# A nanobody interface with a Rhodosorus marinus cytoplasmic protein

Target, a cytoplasmic protein from Rhodosorus marinus (possibly one domain of it): MVGVVITIRLIRDFEYRNVKLMVMRDVDLSCSGAELKANILKRIAEESVFVTLRRSDLNTLKIHQLSAHQYKDQNLVVNLDRDDWVIEDSDRLEDKGVSAEAEISFYNNDAYWSFKQNPVVKW

Starting binder, a 113-residue nanobody: QVQLQESGGGLVQPGGSLRLSCAASGTSDRLYLMGWYRQAPGKERELVASIWIDGDAFYAESVEGRFTISRDNVKNTLYLQMNSLKPEDTAMYYCRDLVRSSWGQGTQVTVSS

Here is the predicted structure of the unmutated complex.
Amino acid sequence: MVGVVITIRLIRDFEYRNVKLMVMRDVDLSCSGAELKANILKRIAEESVFVTLRRSDLNTLKIHQLSAHQYKDQNLVVNLDRDDWVIEDSDRLEDKGVSAEAEISFYNNDAYWSFKQNPVVKW
Amino acid sequence: QVQLQESGGGLVQPGGSLRLSCAASGTSDRLYLMGWYRQAPGKERELVASIWIDGDAFYAESVEGRFTISRDNVKNTLYLQMNSLKPEDTAMYYCRDLVRSSWGQGTQVTVSS
């Protein structure tokens, strides 16, 4: 299978919607969630544009959009309705339904659950 | 569940060297990204160096040129060679699996004149 392009939504905080986008090219959809996390963390460490994320404990991958043709709630940076869309370390991306031009959120799980209890955006 | 055990800490004079080791066990999965953190008293834990499974490494500015991170993928062991040690390097040093967010118990490094 040839690699695809996906977009990672790096969420620094949910209330102020501090999100940076990272385009991942040539992604092998048979790779695991653990491998994807490692690649994302490597780019955060290497690329200066992501320096503000280096002290964030980003630890959880969750599908935001499975492919380019889906619409999503534009007021939220993460899908609150589909907790079954979390990608676990051992999951293969393709088994979770990820395809070309999918969007995947990467965030801190404790912050996510805190936000979900009172999902009021401040900005 | 990955288990991480640090060793190699101790007391050393300024300008000296130490080599830290971290043995990882309890997992059959590949350890894609490992790192060393440190925490001085009253300060936040900070990343010192990290290393990807292929050997690419990243260093904090405060240690670049003095510290070398390395790994042995056969033994699942992470190393930190610390040269030209300064009193400000005094801290508890922790090994971490950055993907699983697992921590070791730490090993103390004290640099004292």

The target site comprises helical residues A34, E35, K37, A38, L41, K42, A45 and E46, which mix nonpolar surface with charged side chains, and the acidic loop residues D57 and D89. Numbering is sequential along each chain and follows no antibody scheme. All structures and effects are computed predictions, not measurements, and may differ from real binding.

Each candidate carries swaps in the binder and is compared with the reference, the best design up to that point. Target residues are labelled as such.

## CDR2 and its neighboring loops

Taken on its own, W52F is predicted to favor binding. The starting binder cannot be placed reliably on the target, whereas F52, in CDR2, settles against target A38, N39 and K42. The smaller ring probably fits this helical surface more easily than tryptophan does. This candidate becomes the reference.

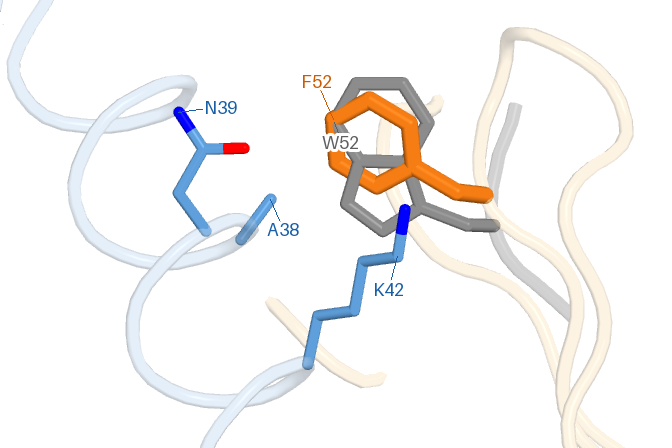
W52F beside target A38, N39 and K42, with the old side chain gray, the new one orange and target residues blue. In every panel, a dashed line is a polar contact in that particular model; a bond that most other predictions lack is treated as absent in the text.

When Y32E and F58Y are introduced, the modelled complex is weaker. In the reference, Y32 in CDR1 rests on target A34, E35 and A38, and F58 in CDR2 on target A45 and E46. The candidate has no dependable placement. Glutamate may be repelled by target E35, although the added hydroxyl at position 58 could also contribute. Neither swap is kept.

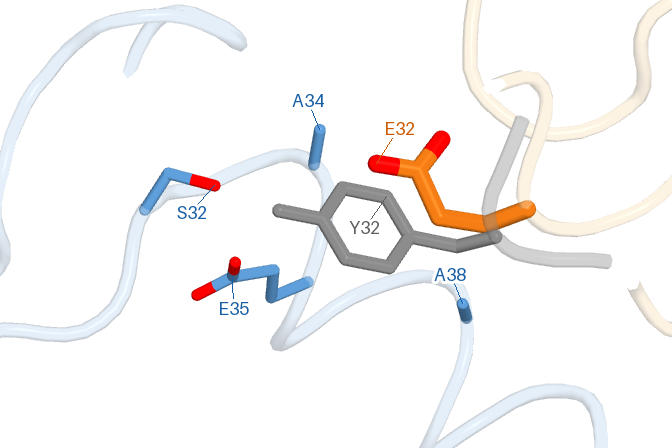
Y32E with target S32, A34, E35 and A38.

Once F52W and S101N are made, binding is expected to fall far below that of the reference. F52 had lain against the helix and S101, in CDR3, had hydrogen-bonded to target D57, but the binder's position is now uncertain. Restoring tryptophan undoes the earlier gain and plausibly explains part of the loss. The reference stands.

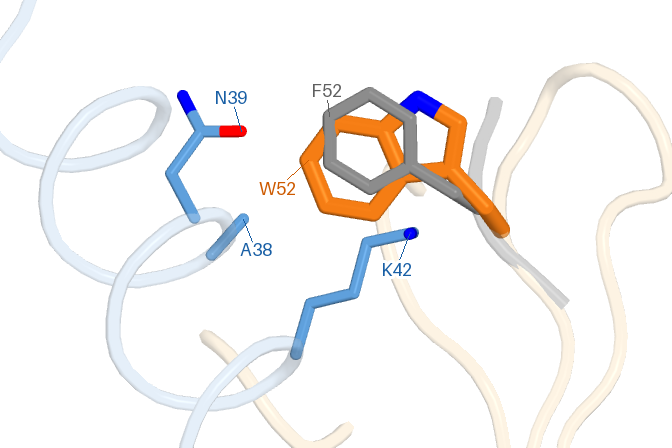
F52W with target A38, N39 and K42.

With D54Y and R96L, predicted binding is essentially unaffected. Position 54 in CDR2 trades a glancing contact with target K42 for one with target E35, while position 96 in CDR3 loses its slight contact with target D57. Both original contacts are marginal, which may explain why the charges can be removed. The pair is not adopted.

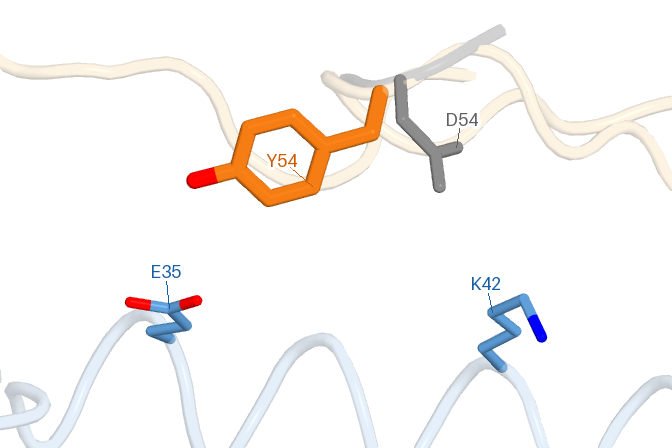
D54Y with target E35 and K42.

## CDR1 and the target helix

For Y32M with L33W, the computed verdict is much worse binding. Y32 had covered target A34, E35 and A38, with its CDR1 neighbor L33 against target A38 and L41. No reliable arrangement remains. Tryptophan may be too bulky for the leucine's space, but its effect cannot be separated from the methionine's. Both are discarded.

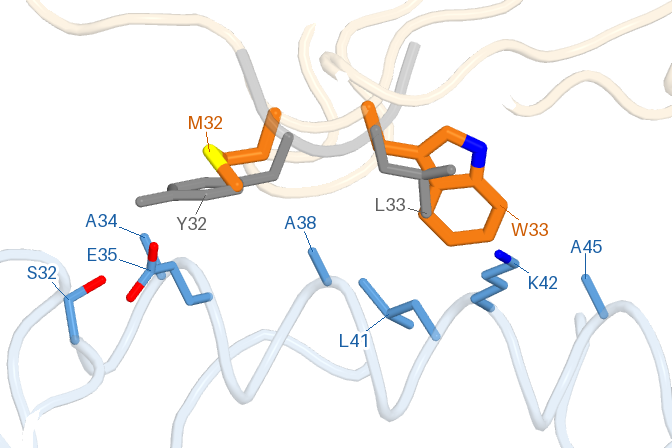
Y32M and L33W with target A34, E35, A38, L41, K42 and A45.

Predicted affinity following Y32N and L33I turns out far lower. The same CDR1 contacts give way to an ill-defined complex. Asparagine offers little nonpolar surface to the target's alanines, and isoleucine branches closer to the backbone than leucine, so either could disturb the fit. The reference is unchanged.

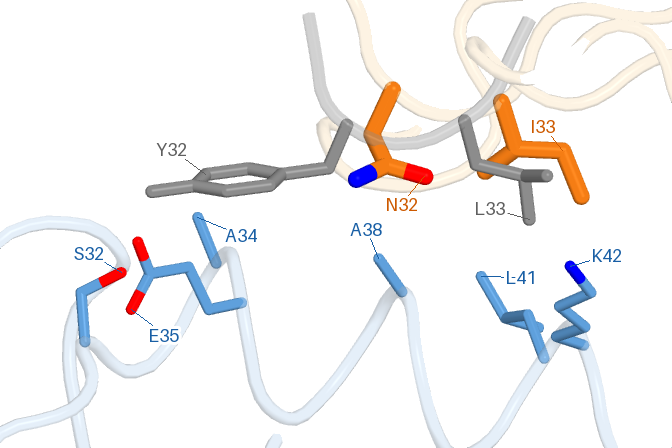
Y32N and L33I with target A34, E35, A38, L41 and K42.

Taken together, Y32K and D56Q are predicted to disfavor binding strongly. In the reference, D56 in CDR2 lies against target K42 and forms a salt bridge with it, while sitting near the like charge of target E46. The candidate has no settled orientation and is dropped. Lysine at position 32 could in principle pair with target E35, but no such benefit is evident.

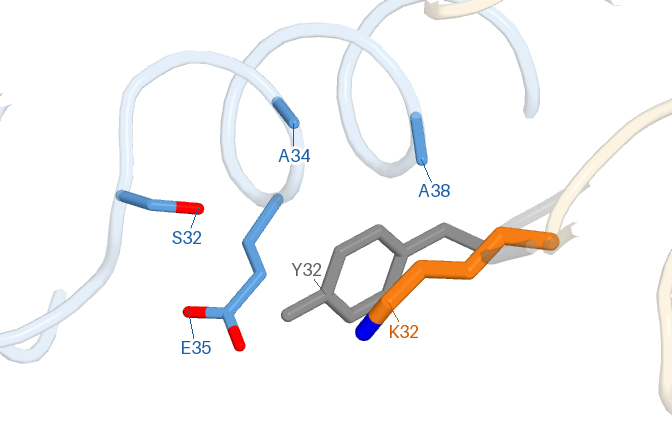
Y32K with target S32, A34, E35 and A38.

When Y32L and D56T are introduced, the modelled complex is tighter. L32 keeps the tyrosine's contacts with target A34, E35 and A38. T56 stays against target K42, giving up the salt bridge but also the unfavorable charge near target E46. Leucine may suit the alanine patch better, and threonine may relieve repulsion, though neither effect is isolated. Both swaps enter the reference.

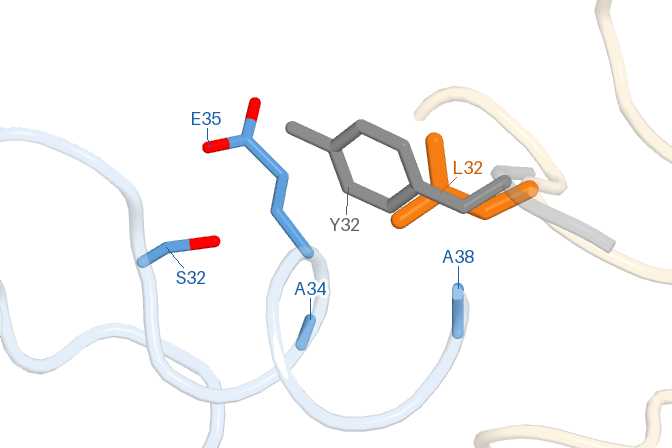
Y32L with target S32, A34, E35 and A38.

## Helix contacts and the CDR3 edge

Once F52V and S101Y are made, binding is expected to decrease sharply. F52 had leaned on target A38 and K42, and S101 had grazed target D57 and N59. The binder now lacks a credible placement. Valine may be too short to replace the ring, or tyrosine too large for the serine's position. Neither is carried forward.

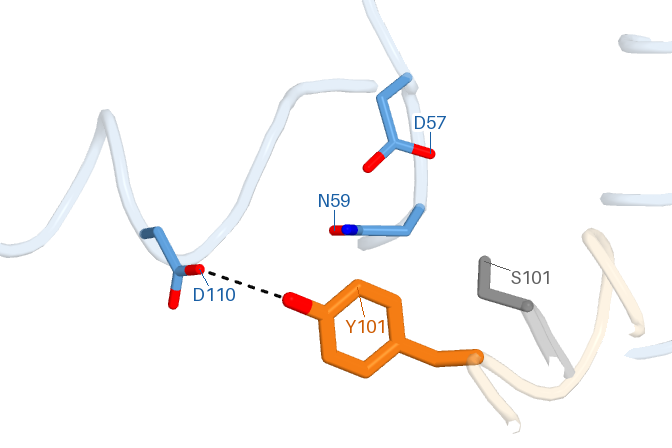
S101Y with target D57, N59 and D110.

With L32M and T56N, predicted binding suffers badly. The packing of L32 on target A34, E35 and A38, and of T56 on target K42, gives way to an uncertain complex. Methionine is still nonpolar and asparagine still neutral, which suggests that side-chain shape matters at one or both positions. The reference keeps L32 and T56.

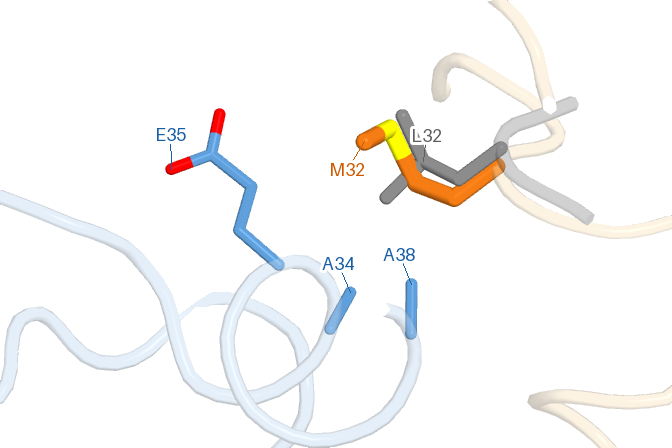
L32M with target A34, E35 and A38.

For L32R with S101H, the computed verdict is much poorer binding. Neither the leucine's helix contacts nor the serine's light touch on target D57 and N59 has a dependable counterpart, since the binder cannot be positioned reliably. Arginine may suit the target's alanines poorly despite the nearby acid, and histidine adds bulk to CDR3. The pair is set aside.

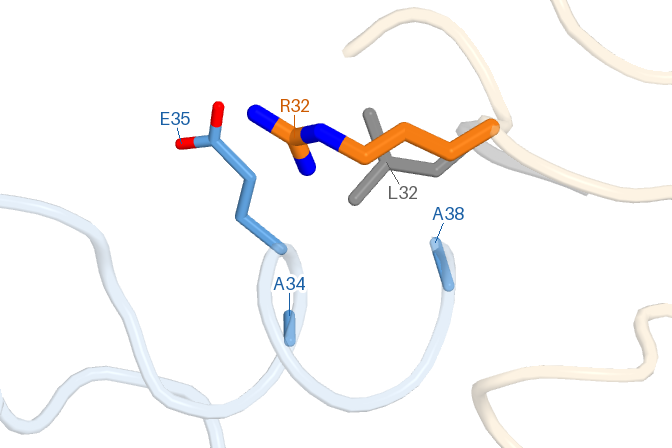
L32R with target A34, E35 and A38.

Predicted affinity following R96Y turns out about the same. In this reference R96 forms a salt bridge with target D57, which tyrosine only brushes. The bridge therefore seems to add little, perhaps because pairing two charges costs them favorable interactions with water. R96 is retained.

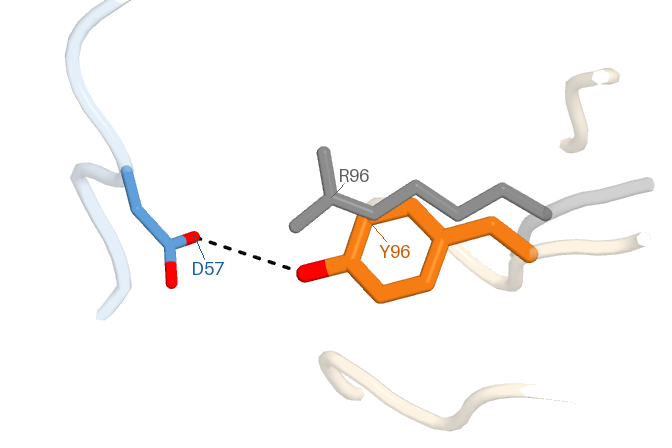
R96Y with target D57.

Taken on its own, V99F is predicted to disfavor binding severely. V99 in CDR3 sits against target A34 and A38, and with phenylalanine there is no well-defined complex. Alanines allow a partner to approach closely, so a large ring probably holds the binder away from the helix. The reference keeps valine.

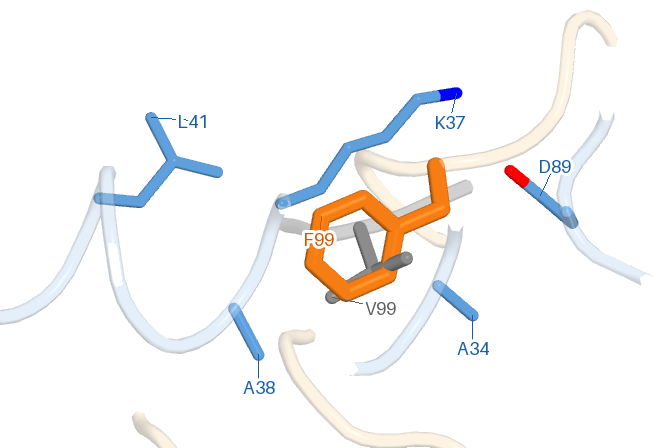
V99F with target A34, K37, A38, L41 and D89.

## The rim and center of the interface

When R30P and L98I are introduced, the complex is predicted to be tighter. Position 30 in CDR1 makes no consistent target contact before or after, and position 98 in CDR3 only skims target L41 in both forms. The contacts do not explain the gain, although proline restricts the backbone and might steady its loop. Both swaps join the reference.

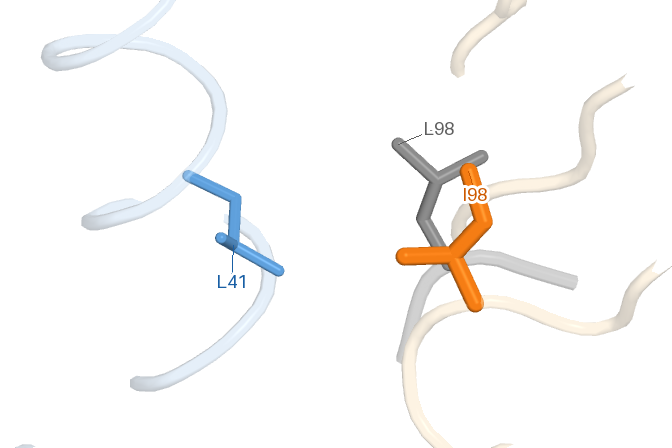
L98I with target L41.

Once S28T is made, binding is expected to stay roughly level with the reference. Neither serine nor threonine at this CDR1 position has a lasting contact with the target, so the extra methyl group presumably has little to act on. The swap is not kept.

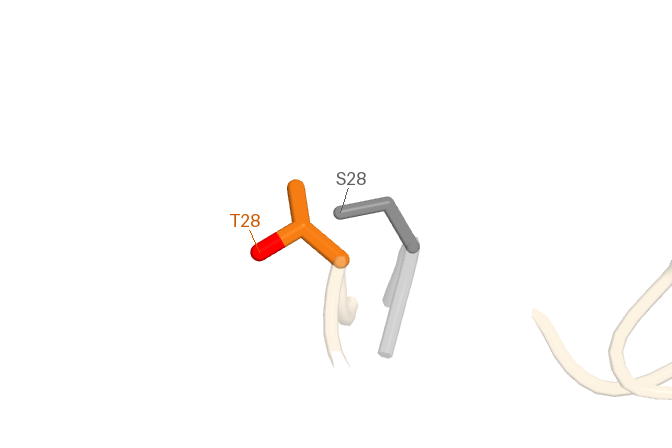
S28T, with no target residue near enough to be drawn.

With L32I and I98P, predicted binding suffers heavily. L32 had covered target A34, E35 and A38, and I98 had just reached target L41, but the candidate's placement is unresolved. Proline may distort CDR3 next to V99, or isoleucine's branching may fit the helix poorly. The reference stands.

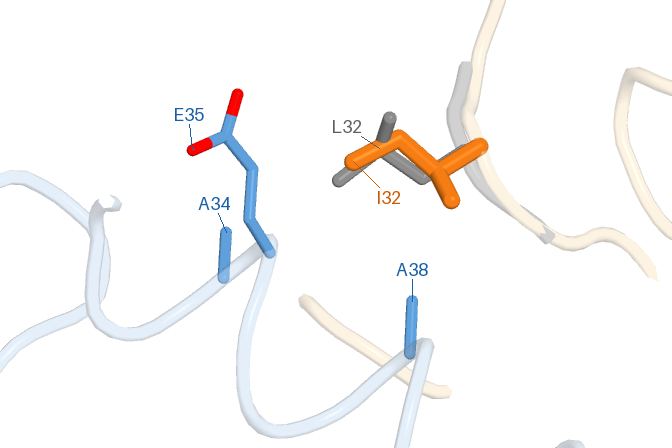
L32I with target A34, E35 and A38.

For L32Y with F52W, the computed verdict is far weaker binding. Y32 meets the same target A34, E35 and A38 as leucine. Where F52 rested on target K42, W52 also reaches target L41 and A45, while the unchanged F58 loses its packing on target E46. The larger rings may shift the binder along the helix, so broader contact need not mean a better fit. Both swaps are rejected.

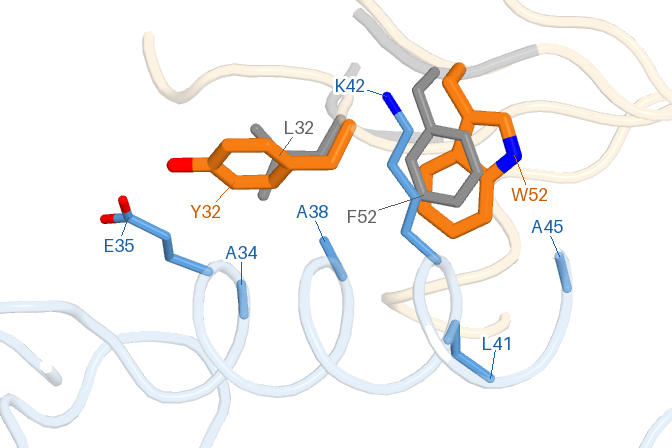
L32Y and F52W with target A34, E35, A38, L41, K42 and A45.

## The interface as a whole

The best design carries R30P, Y32L, W52F, D56T and L98I. It has a confidently modelled interface and is predicted to bind far better than the starting binder.

Its sequence: QVQLQESGGGLVQPGGSLRLSCAASGTSDPLLLMGWYRQAPGKERELVASIFIDGTAFYAESVEGRFTISRDNVKNTLYLQMNSLKPEDTAMYYCRDIVRSSWGQGTQVTVSS

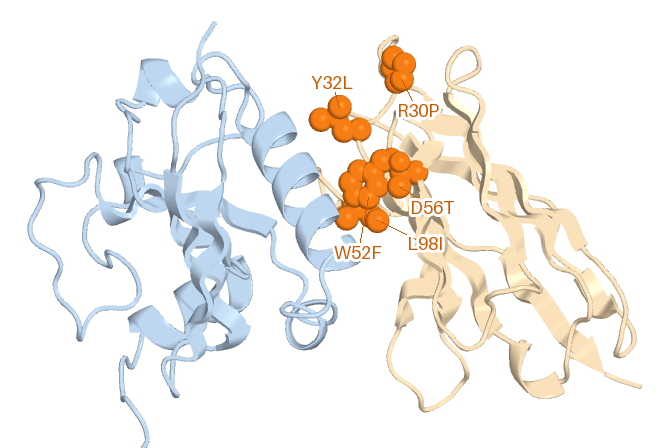
The whole final complex, with the target pale blue, the binder pale orange and side chains that differ from the start as orange spheres.

The predictions favor moderately sized nonpolar side chains fitted closely to the target helix. L32 covers target A34, E35 and A38, V99 meets target A34, K37 and A38, and L33 rests on target L41. Further along, F52 and the neutral T56 lie against target K42, and F58 against target A45 and E46. The clearest evidence, from single swaps, is for phenylalanine over tryptophan at position 52 and valine over phenylalanine at position 99. L32 with T56, and P30 with I98, are supported only as pairs.

Charge pairing appears secondary. D54 bridges to target K42 and R96 to target D57, yet earlier candidates that replace these binder residues change little in predicted binding.

The predictions argue chiefly against extra bulk at binder positions 52 and 99. More tentatively, because these swaps come in pairs, they disfavor charged or strongly polar residues at 32, replacing L33, valine at 52, proline at 98 and larger side chains at 101. Even methionine and isoleucine at 32 appear only in candidates predicted to be much weaker, so the favored binder seems to match the helix in shape as well as in nonpolar character.